# Designing a nanobody against a UPF0033 domain-containing protein

The target is a UPF0033 domain-containing protein from Pseudomonadota.

Target sequence: MFPSMTMIRLDLTGLKCPLPTLKTRKALQSLKAGERLEVCCTDPLAVIDIPNLIRETGDRVEIVDRSDRGILFLIEKTGQAG

Starting nanobody, numbered sequentially along the chain: QVQLQESGGGLVQPGSSLRLSCAASGFTFENYYMHWVRQAPGKGPEWVSSINTGGSLPNYATSVKGRFSISRDNPSKTLYLQMNSLRPEDSAVYYCAAEKPRKGEYYRIEFEYRGQGTQVTVSS

Predicted complex (target, then binder):
Amino acid sequence: MFPSMTMIRLDLTGLKCPLPTLKTRKALQSLKAGERLEVCCTDPLAVIDIPNLIRETGDRVEIVDRSDRGILFLIEKTGQAG
Amino acid sequence: QVQLQESGGGLVQPGSSLRLSCAASGFTFENYYMHWVRQAPGKGPEWVSSINTGGSLPNYATSVKGRFSISRDNPSKTLYLQMNSLRPEDSAVYYCAAEKPRKGEYYRIEFEYRGQGTQVTVSS
Repeated sequence: MFPSMTMIRLDLTGLKCPLPTLKTRKALQSLKAGERLEVCCTDPLAVIDIPNLIRETGDRVEIVDRSDRGILFLIEKTGQAG
Repeated sequence: QVQLQESGGGLVQPGSSLRLSCAASGFTFENYYMHWVRQAPGKGPEWVSSINTGGSLPNYATSVKGRFSISRDNPSKTLYLQMNSLRPEDSAVYYCAAEKPRKGEYYRIEFEYRGQGTQVTVSS
């Protein structure tokens, strides 16, 4: 098959506060510097909660897509705390 | 048995459009994230685009964003890629690929199924 991609997915669709934040924090603990995590959410609070979490961890976050039906985040693990 | 069959490739001039289709059978198409991956001669595979199970969260590589549009039709079990403003560097074999999501968990994206590919050649 194709080689494995370096991107990791965390599918949090259907989950509501506080689970999206808790699961994203747990997943970030397993990432190495430079790895990317694609997070899929449907909880409208995620648009605030996920960026706030990533600001706290010092990683990088981008909103890739946003609609009535969900939010797609791209998070890149950095080598820096804070 | 599982099949993914791409079609719609061809030889076109720069600036042209093509629409690729991927017909799926033998698995529950609507439970999979779907992807387009391309491979040019002598290069490694390049991820192009993905779309979630319901079709509401498309994602694109920076090299194609704004020019390509991914969509799916779950009743007909078909994945699409609309390619506009084609460039010579888009020339490749295009594959559709299926990823089984694990809801509530993180996992490395891997393709459980892939098609045979369709050739796209953009040349003046």

All structures are computer models, and all binding effects are predicted from them rather than measured.

## CDR1, CDR2 and the target's strands

Problem 1. The binder's S56, in CDR2, rests against target loop residue R69. How does S56D stack up against the starting design?

Solution. Ahead of it in predicted binding, so S56D becomes the incumbent, the design on which further substitutions are made. D56 forms a salt bridge with R69 and a hydrogen bond with target S67. Charge pairing probably helps, though contacts also shift elsewhere.

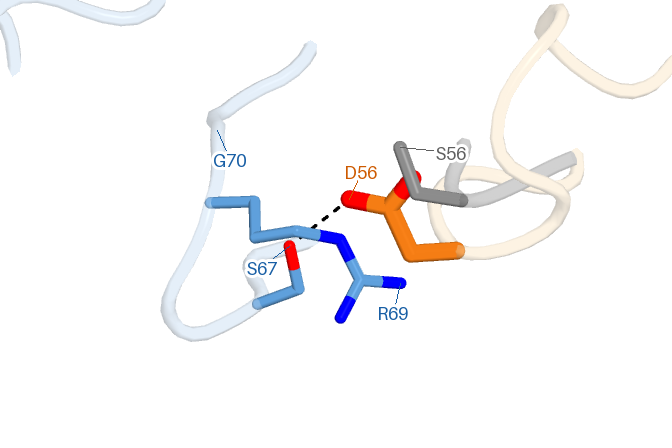
S56D beside target S67, R69 and G70, with the old side chain gray, the new one orange and target residues blue. Throughout, dashed lines are the polar contacts of just the one model drawn; the discussion ignores those that don't recur across predictions.

Problem 2. Nearby in CDR2, G54 only grazes target R69. What happens to binding with G54D?

Solution. It is predicted to deteriorate, and glycine stays. D54 still only grazes R69, so the loop may give up glycine's flexibility for a charge that finds no partner.

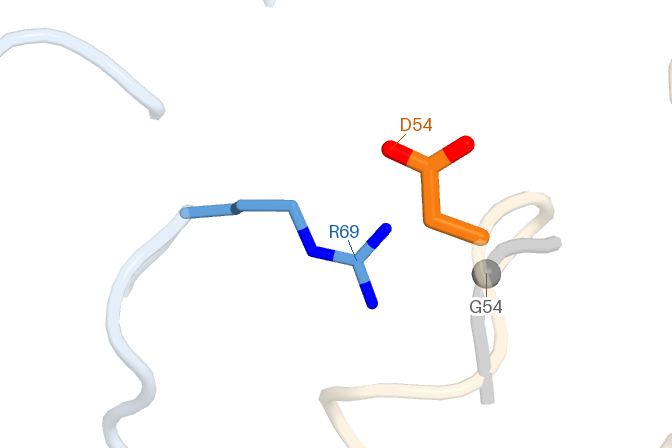
G54D with target R69.

Problem 3. Y33, in CDR1, lies against target strand residues R9 and C40. Does Y33W weaken or strengthen the binder's grip?

Solution. It weakens the modelled grip and is dropped. Tryptophan reaches the same residues, but binder G104 and E105 lose backbone hydrogen bonds to target D11. The larger ring may nudge CDR3 out of place.

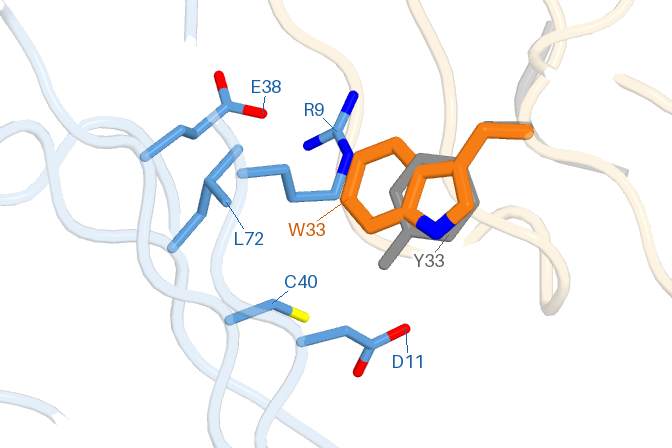
Y33W among target R9, D11, E38, C40 and L72.

Problem 4. CDR2's L57 nestles among target D65, R66, G70, I71 and L72. Any binding penalty from L57N?

Solution. Yes, a large predicted penalty, so leucine stays. The variant cannot be placed reliably on the target, leaving its contacts unknown. A polar amide is plausibly a poor replacement for a well-enclosed hydrophobic side chain.

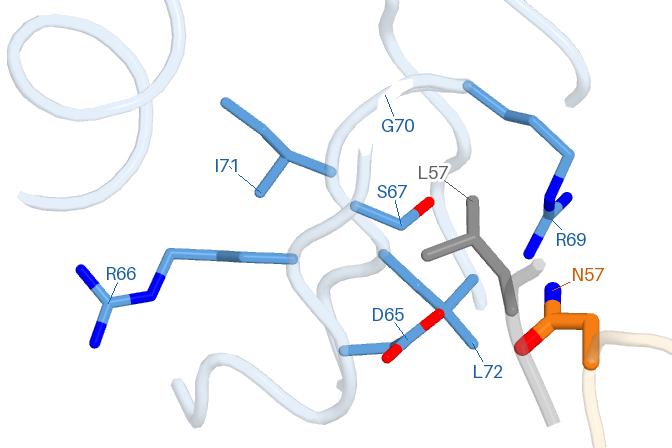
L57N with target D65, R66, G70, I71 and L72.

Problem 5. Next along CDR2, P58 makes only glancing contact with target V64, D65 and L72. Determine whether P58T retains, exceeds or falls short of the incumbent's binding.

Solution. It exceeds it in the prediction and is carried forward. T58 hydrogen-bonds to D65 through both backbone and side chain. Proline has no backbone NH, so replacing it probably supplies a donor that this target strand can use.

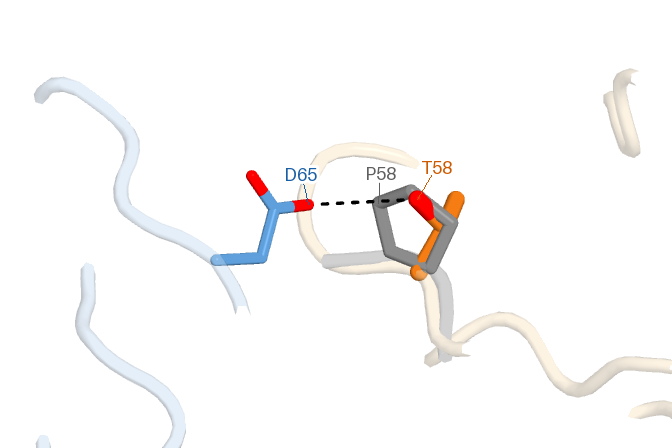
P58T beside target D65.

Problem 6. The binder's D56 hydrogen-bonds to target S67 and pairs with R69. How does D56K compare with the incumbent?

Solution. Far behind it in computed binding, so aspartate stays. Lysine still touches R69 but loses both the hydrogen bond and the salt bridge. Repulsion between the positive charges likely adds to the cost.

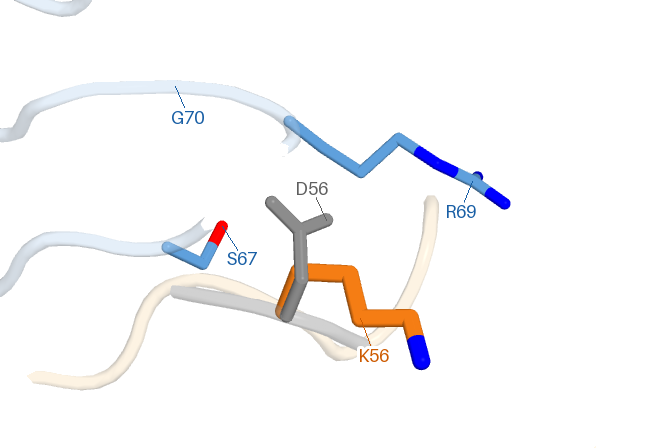
D56K with target S67, R69 and G70.

## The target's N-terminal stretch and R69 loop

Problem 7. A97, at the base of CDR3, just brushes target F2. What happens to binding when the binder carries A97P?

Solution. It is expected to stay level, and the incumbent stands. Proline sits more fully against F2, but the added contact seems to be worth little.

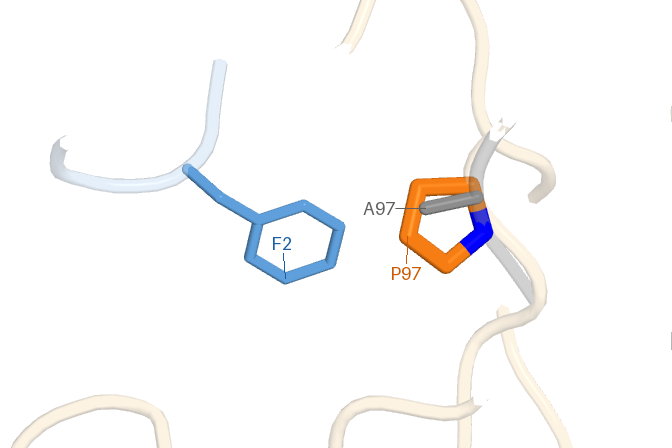
A97P beside target F2.

Problem 8. CDR3's R108 skims target M5, T6, M7 and I8. Does R108H loosen or tighten the grip?

Solution. Neither: the predicted grip is essentially unchanged, and arginine stays. Histidine leans on I8 without evident benefit, suggesting that this side chain contributes little.

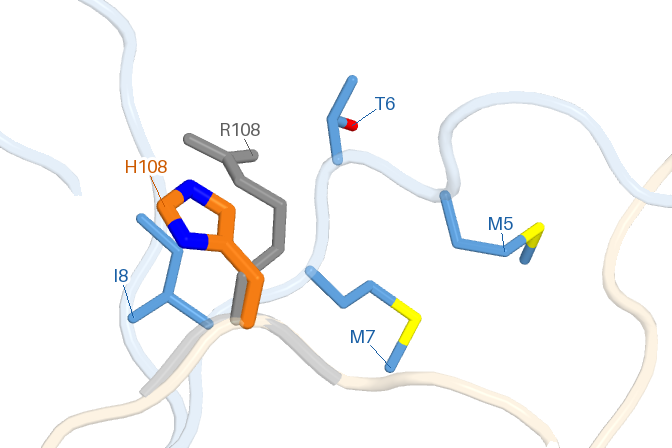
R108H along target M5, T6, M7 and I8.

Problem 9. The ring of binder Y33 contacts target R9 and C40. Is there a binding penalty from Y33D?

Solution. Yes, a penalty is predicted, and tyrosine stays. Aspartate gains a salt bridge with R9 but gives up the ring's packing. Here a charge pair apparently cannot repay the lost surface.

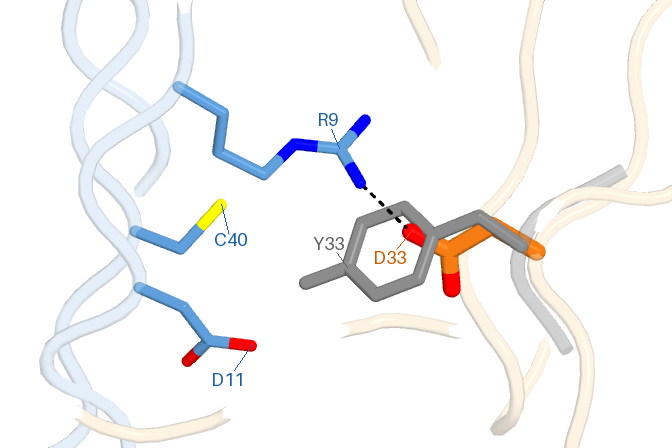
Y33D with target R9, D11 and C40.

Problem 10. Binder D56 bonds with target S67 and R69. Determine whether the reversion D56S retains, exceeds or falls short of the incumbent's binding.

Solution. It falls short in the model, so D56 remains. Serine touches R69 without the salt bridge or the bond to S67. Together with the lysine trial, this points to a preference for negative charge here.

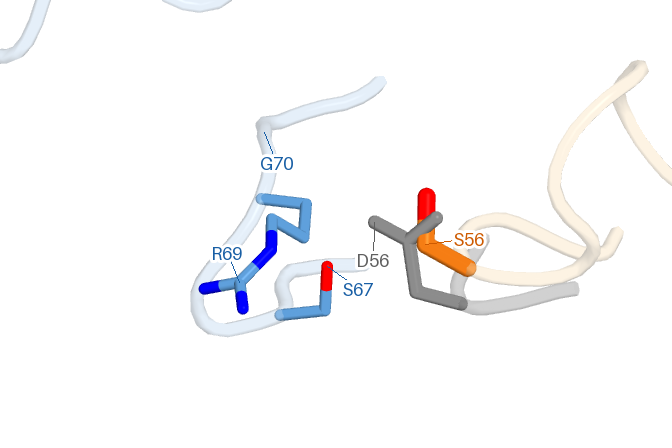
D56S with target S67, R69 and G70.

## The binder loops around target D11 and R69

Problem 11. R102, in CDR3, is at the fringe of target D11. How does R102Y stack up against the incumbent?

Solution. Roughly level in predicted binding, and it is not adopted. Tyrosine hardly reaches D11 either. Binder Y33 gains a hydrogen bond to D11 while binder E105 loses its own, changes that may cancel.

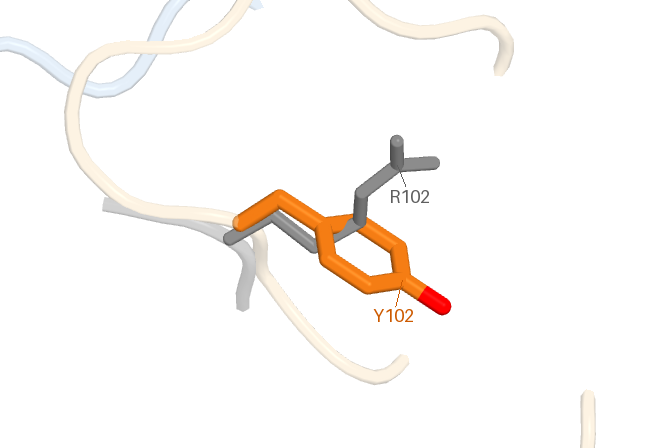
R102Y, with no target residue near enough to draw.

Problem 12. Its CDR3 neighbor P101 also has only faint contact with target D11. What happens to binding with P101N?

Solution. It is predicted to improve, and P101N joins the incumbent. Asparagine rests against D11 and hydrogen-bonds to it, as does binder Y33, while binder E105 loses its backbone bond there. The amide probably helps by offering the carboxylate a donor that proline lacks.

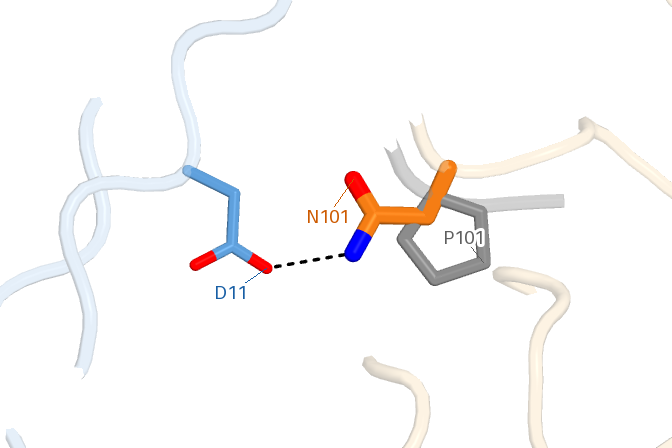
P101N beside target D11.

Problem 13. In this incumbent, the backbone of binder G54 hydrogen-bonds to target R69. Does G54D weaken or strengthen the grip in this setting?

Solution. Neither, by the prediction, so glycine stays. A salt bridge to R69 replaces the backbone bond, apparently an even trade. The same substitution forms no bridge and loses ground in trial 2, so its effect seems to depend on the surrounding design.

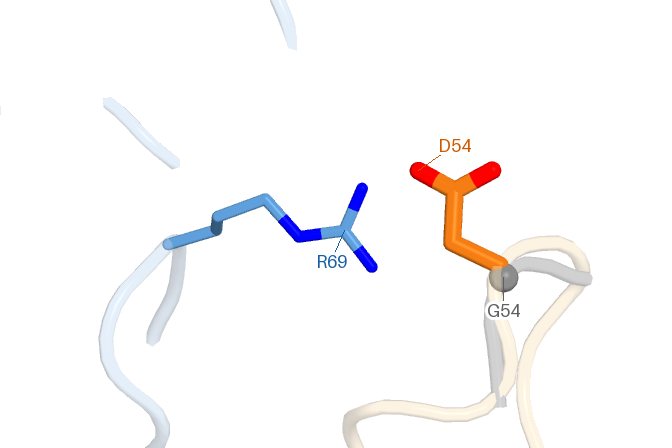
G54D beside target R69.

Problem 14. CDR3's G104 uses its backbone to hydrogen-bond with the backbone of target D11 and with target helix residue K23. Any binding penalty from G104R?

Solution. Yes, a computed penalty, and it is dropped. Arginine finds no lasting contact. Binder E105 takes over bonds to D11 and K23, but binder Y33 and N101 lose their hydrogen bonds to D11. Glycine's small size likely lets the loop seat closely.

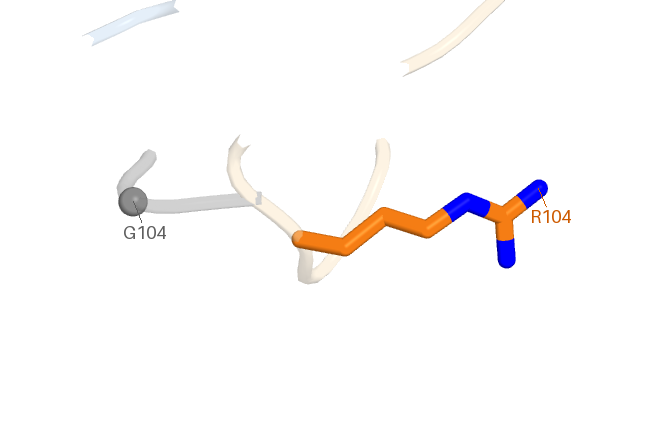
G104R, with the old binder laid onto the new pose and no target residue near enough to draw.

## Side chains on the target's strands

Problem 15. Binder Y33 now lies against target R9, D11 and C40 and hydrogen-bonds to D11. Determine whether Y33N retains, exceeds or falls short of the incumbent's binding.

Solution. Its predicted binding falls short, and tyrosine stays. Asparagine keeps only the contact with R9, probably because it is too short to span the patch.

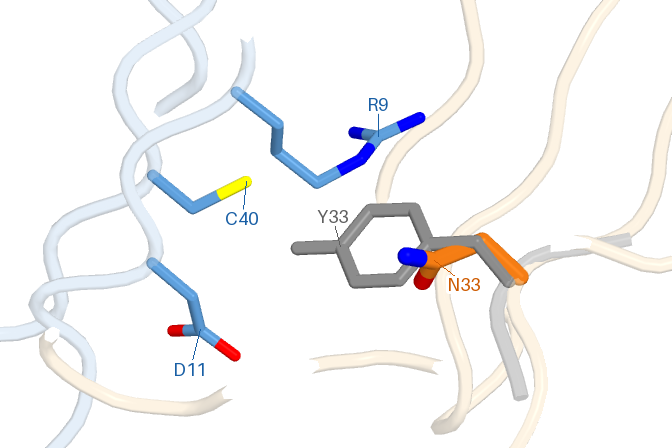
Y33N with target R9, D11 and C40.

Problem 16. Binder L57 sits among target C40, D65, R66, G70, I71 and L72. How does L57T compare with the incumbent?

Solution. Behind it in modelled binding, so leucine stays. Threonine no longer reaches D65 or R66, and binder D56 loses its hold on target S67. As with asparagine, a more polar side chain seems unable to fill leucine's place.

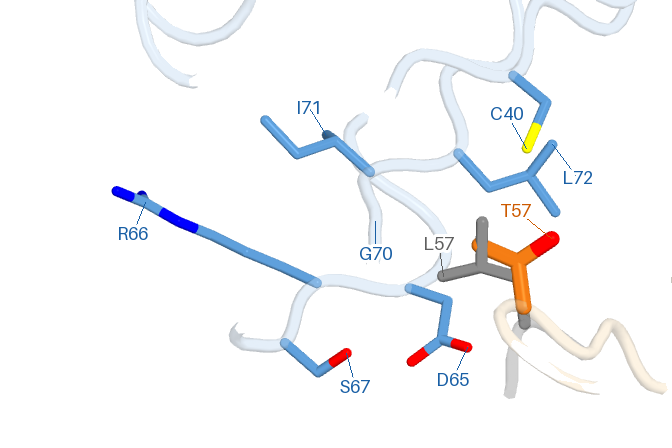
L57T among target C40, D65, R66, S67, G70, I71 and L72.

Problem 17. Binder Y33 touches target R9 and C40 and, unlike in trial 9, also bonds to D11. What happens to binding with Y33D now?

Solution. It is predicted to deteriorate sharply, and the incumbent stands. Aspartate again makes only a salt bridge with R9. The cost may be greater because the tyrosine now has its D11 contacts to lose as well.

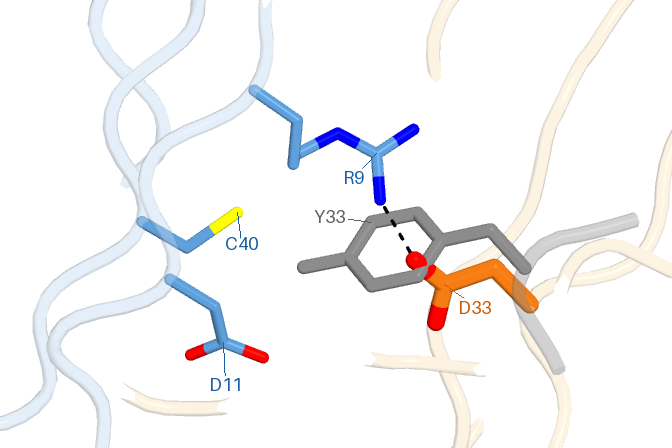
Y33D beside target R9, D11 and C40.

Problem 18. Binder T58 hydrogen-bonds to target D65 through backbone and side chain. Does T58K weaken or strengthen the grip?

Solution. Neither: the expected grip is about the same, and threonine stays. Lysine keeps only the backbone bond, which suggests that the gain from P58T owes more to replacing proline than to adding a hydroxyl.

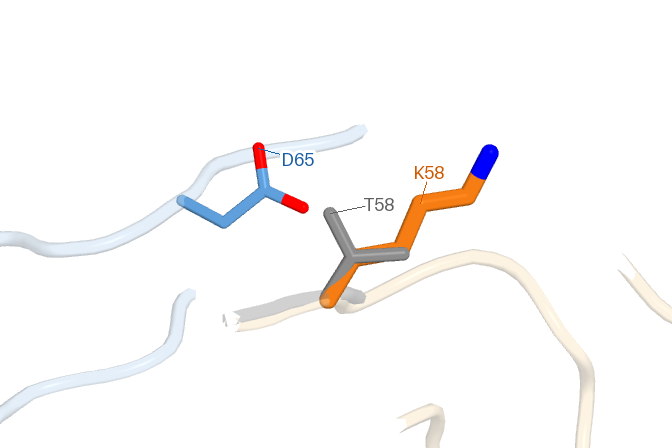
T58K beside target D65.

Problem 19. CDR3's I109 pairs backbone to backbone with target M7 and presses against M7, I8 and R9. Any binding penalty from I109Q?

Solution. Yes, a predicted penalty, so isoleucine stays. Glutamine keeps the backbone bond, touches target M5 and adds a hydrogen bond to R9, but loses I8. The polar contact probably does not make up for isoleucine's hydrophobic fit and its preference for strands.

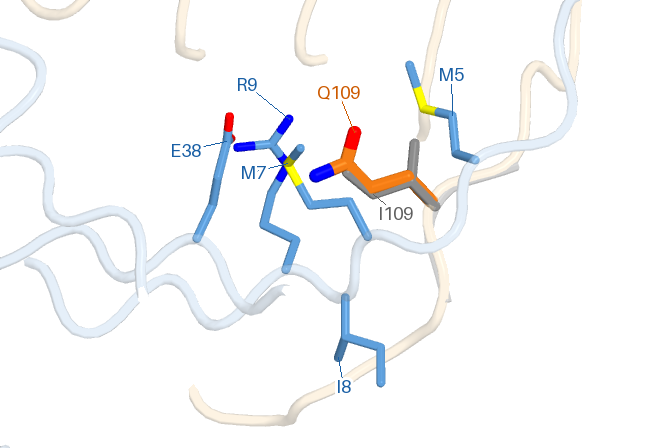
I109Q with target M5, M7, I8, R9 and E38.

## The whole interface

The best design carries S56D, P58T and P101N. It is predicted to bind far better than the start, and its interface is modelled with confidence.

Final sequence: QVQLQESGGGLVQPGSSLRLSCAASGFTFENYYMHWVRQAPGKGPEWVSSINTGGDLTNYATSVKGRFSISRDNPSKTLYLQMNSLRPEDSAVYYCAAEKNRKGEYYRIEFEYRGQGTQVTVSS

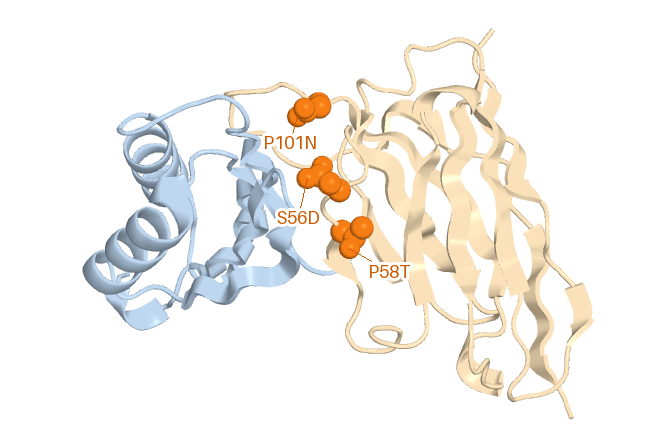
The final complex, with the target pale blue, the binder pale orange and the side chains that differ from the start as orange spheres.

In CDR2, the predictions favor aspartate at 56 facing target S67 and R69, and hydrophobic leucine at 57. Position 58 appears to need a backbone free to bond with target D65, which threonine and lysine both provide.

Around target R9 and D11, they favor tyrosine at binder position 33, a hydrogen-bond donor such as asparagine at 101, glycine at 104 and hydrophobic isoleucine at 109. Binder E99, Y106 and Y107 also engage the target in the model, as do V37, P45 and F111 around target F2, but no trial tests them. Binder positions 97, 102 and 108 tolerate the substitutions tried without gaining from them.

The predictions argue against a positive charge at 56, proline at 58 or 101, added bulk at 33 or 104, and polar replacements at 57 or 109. Aspartate at 54 is neutral at best. They favor adding polar bonds where a residue has little packing to lose, and keeping the side chains that already fit snugly.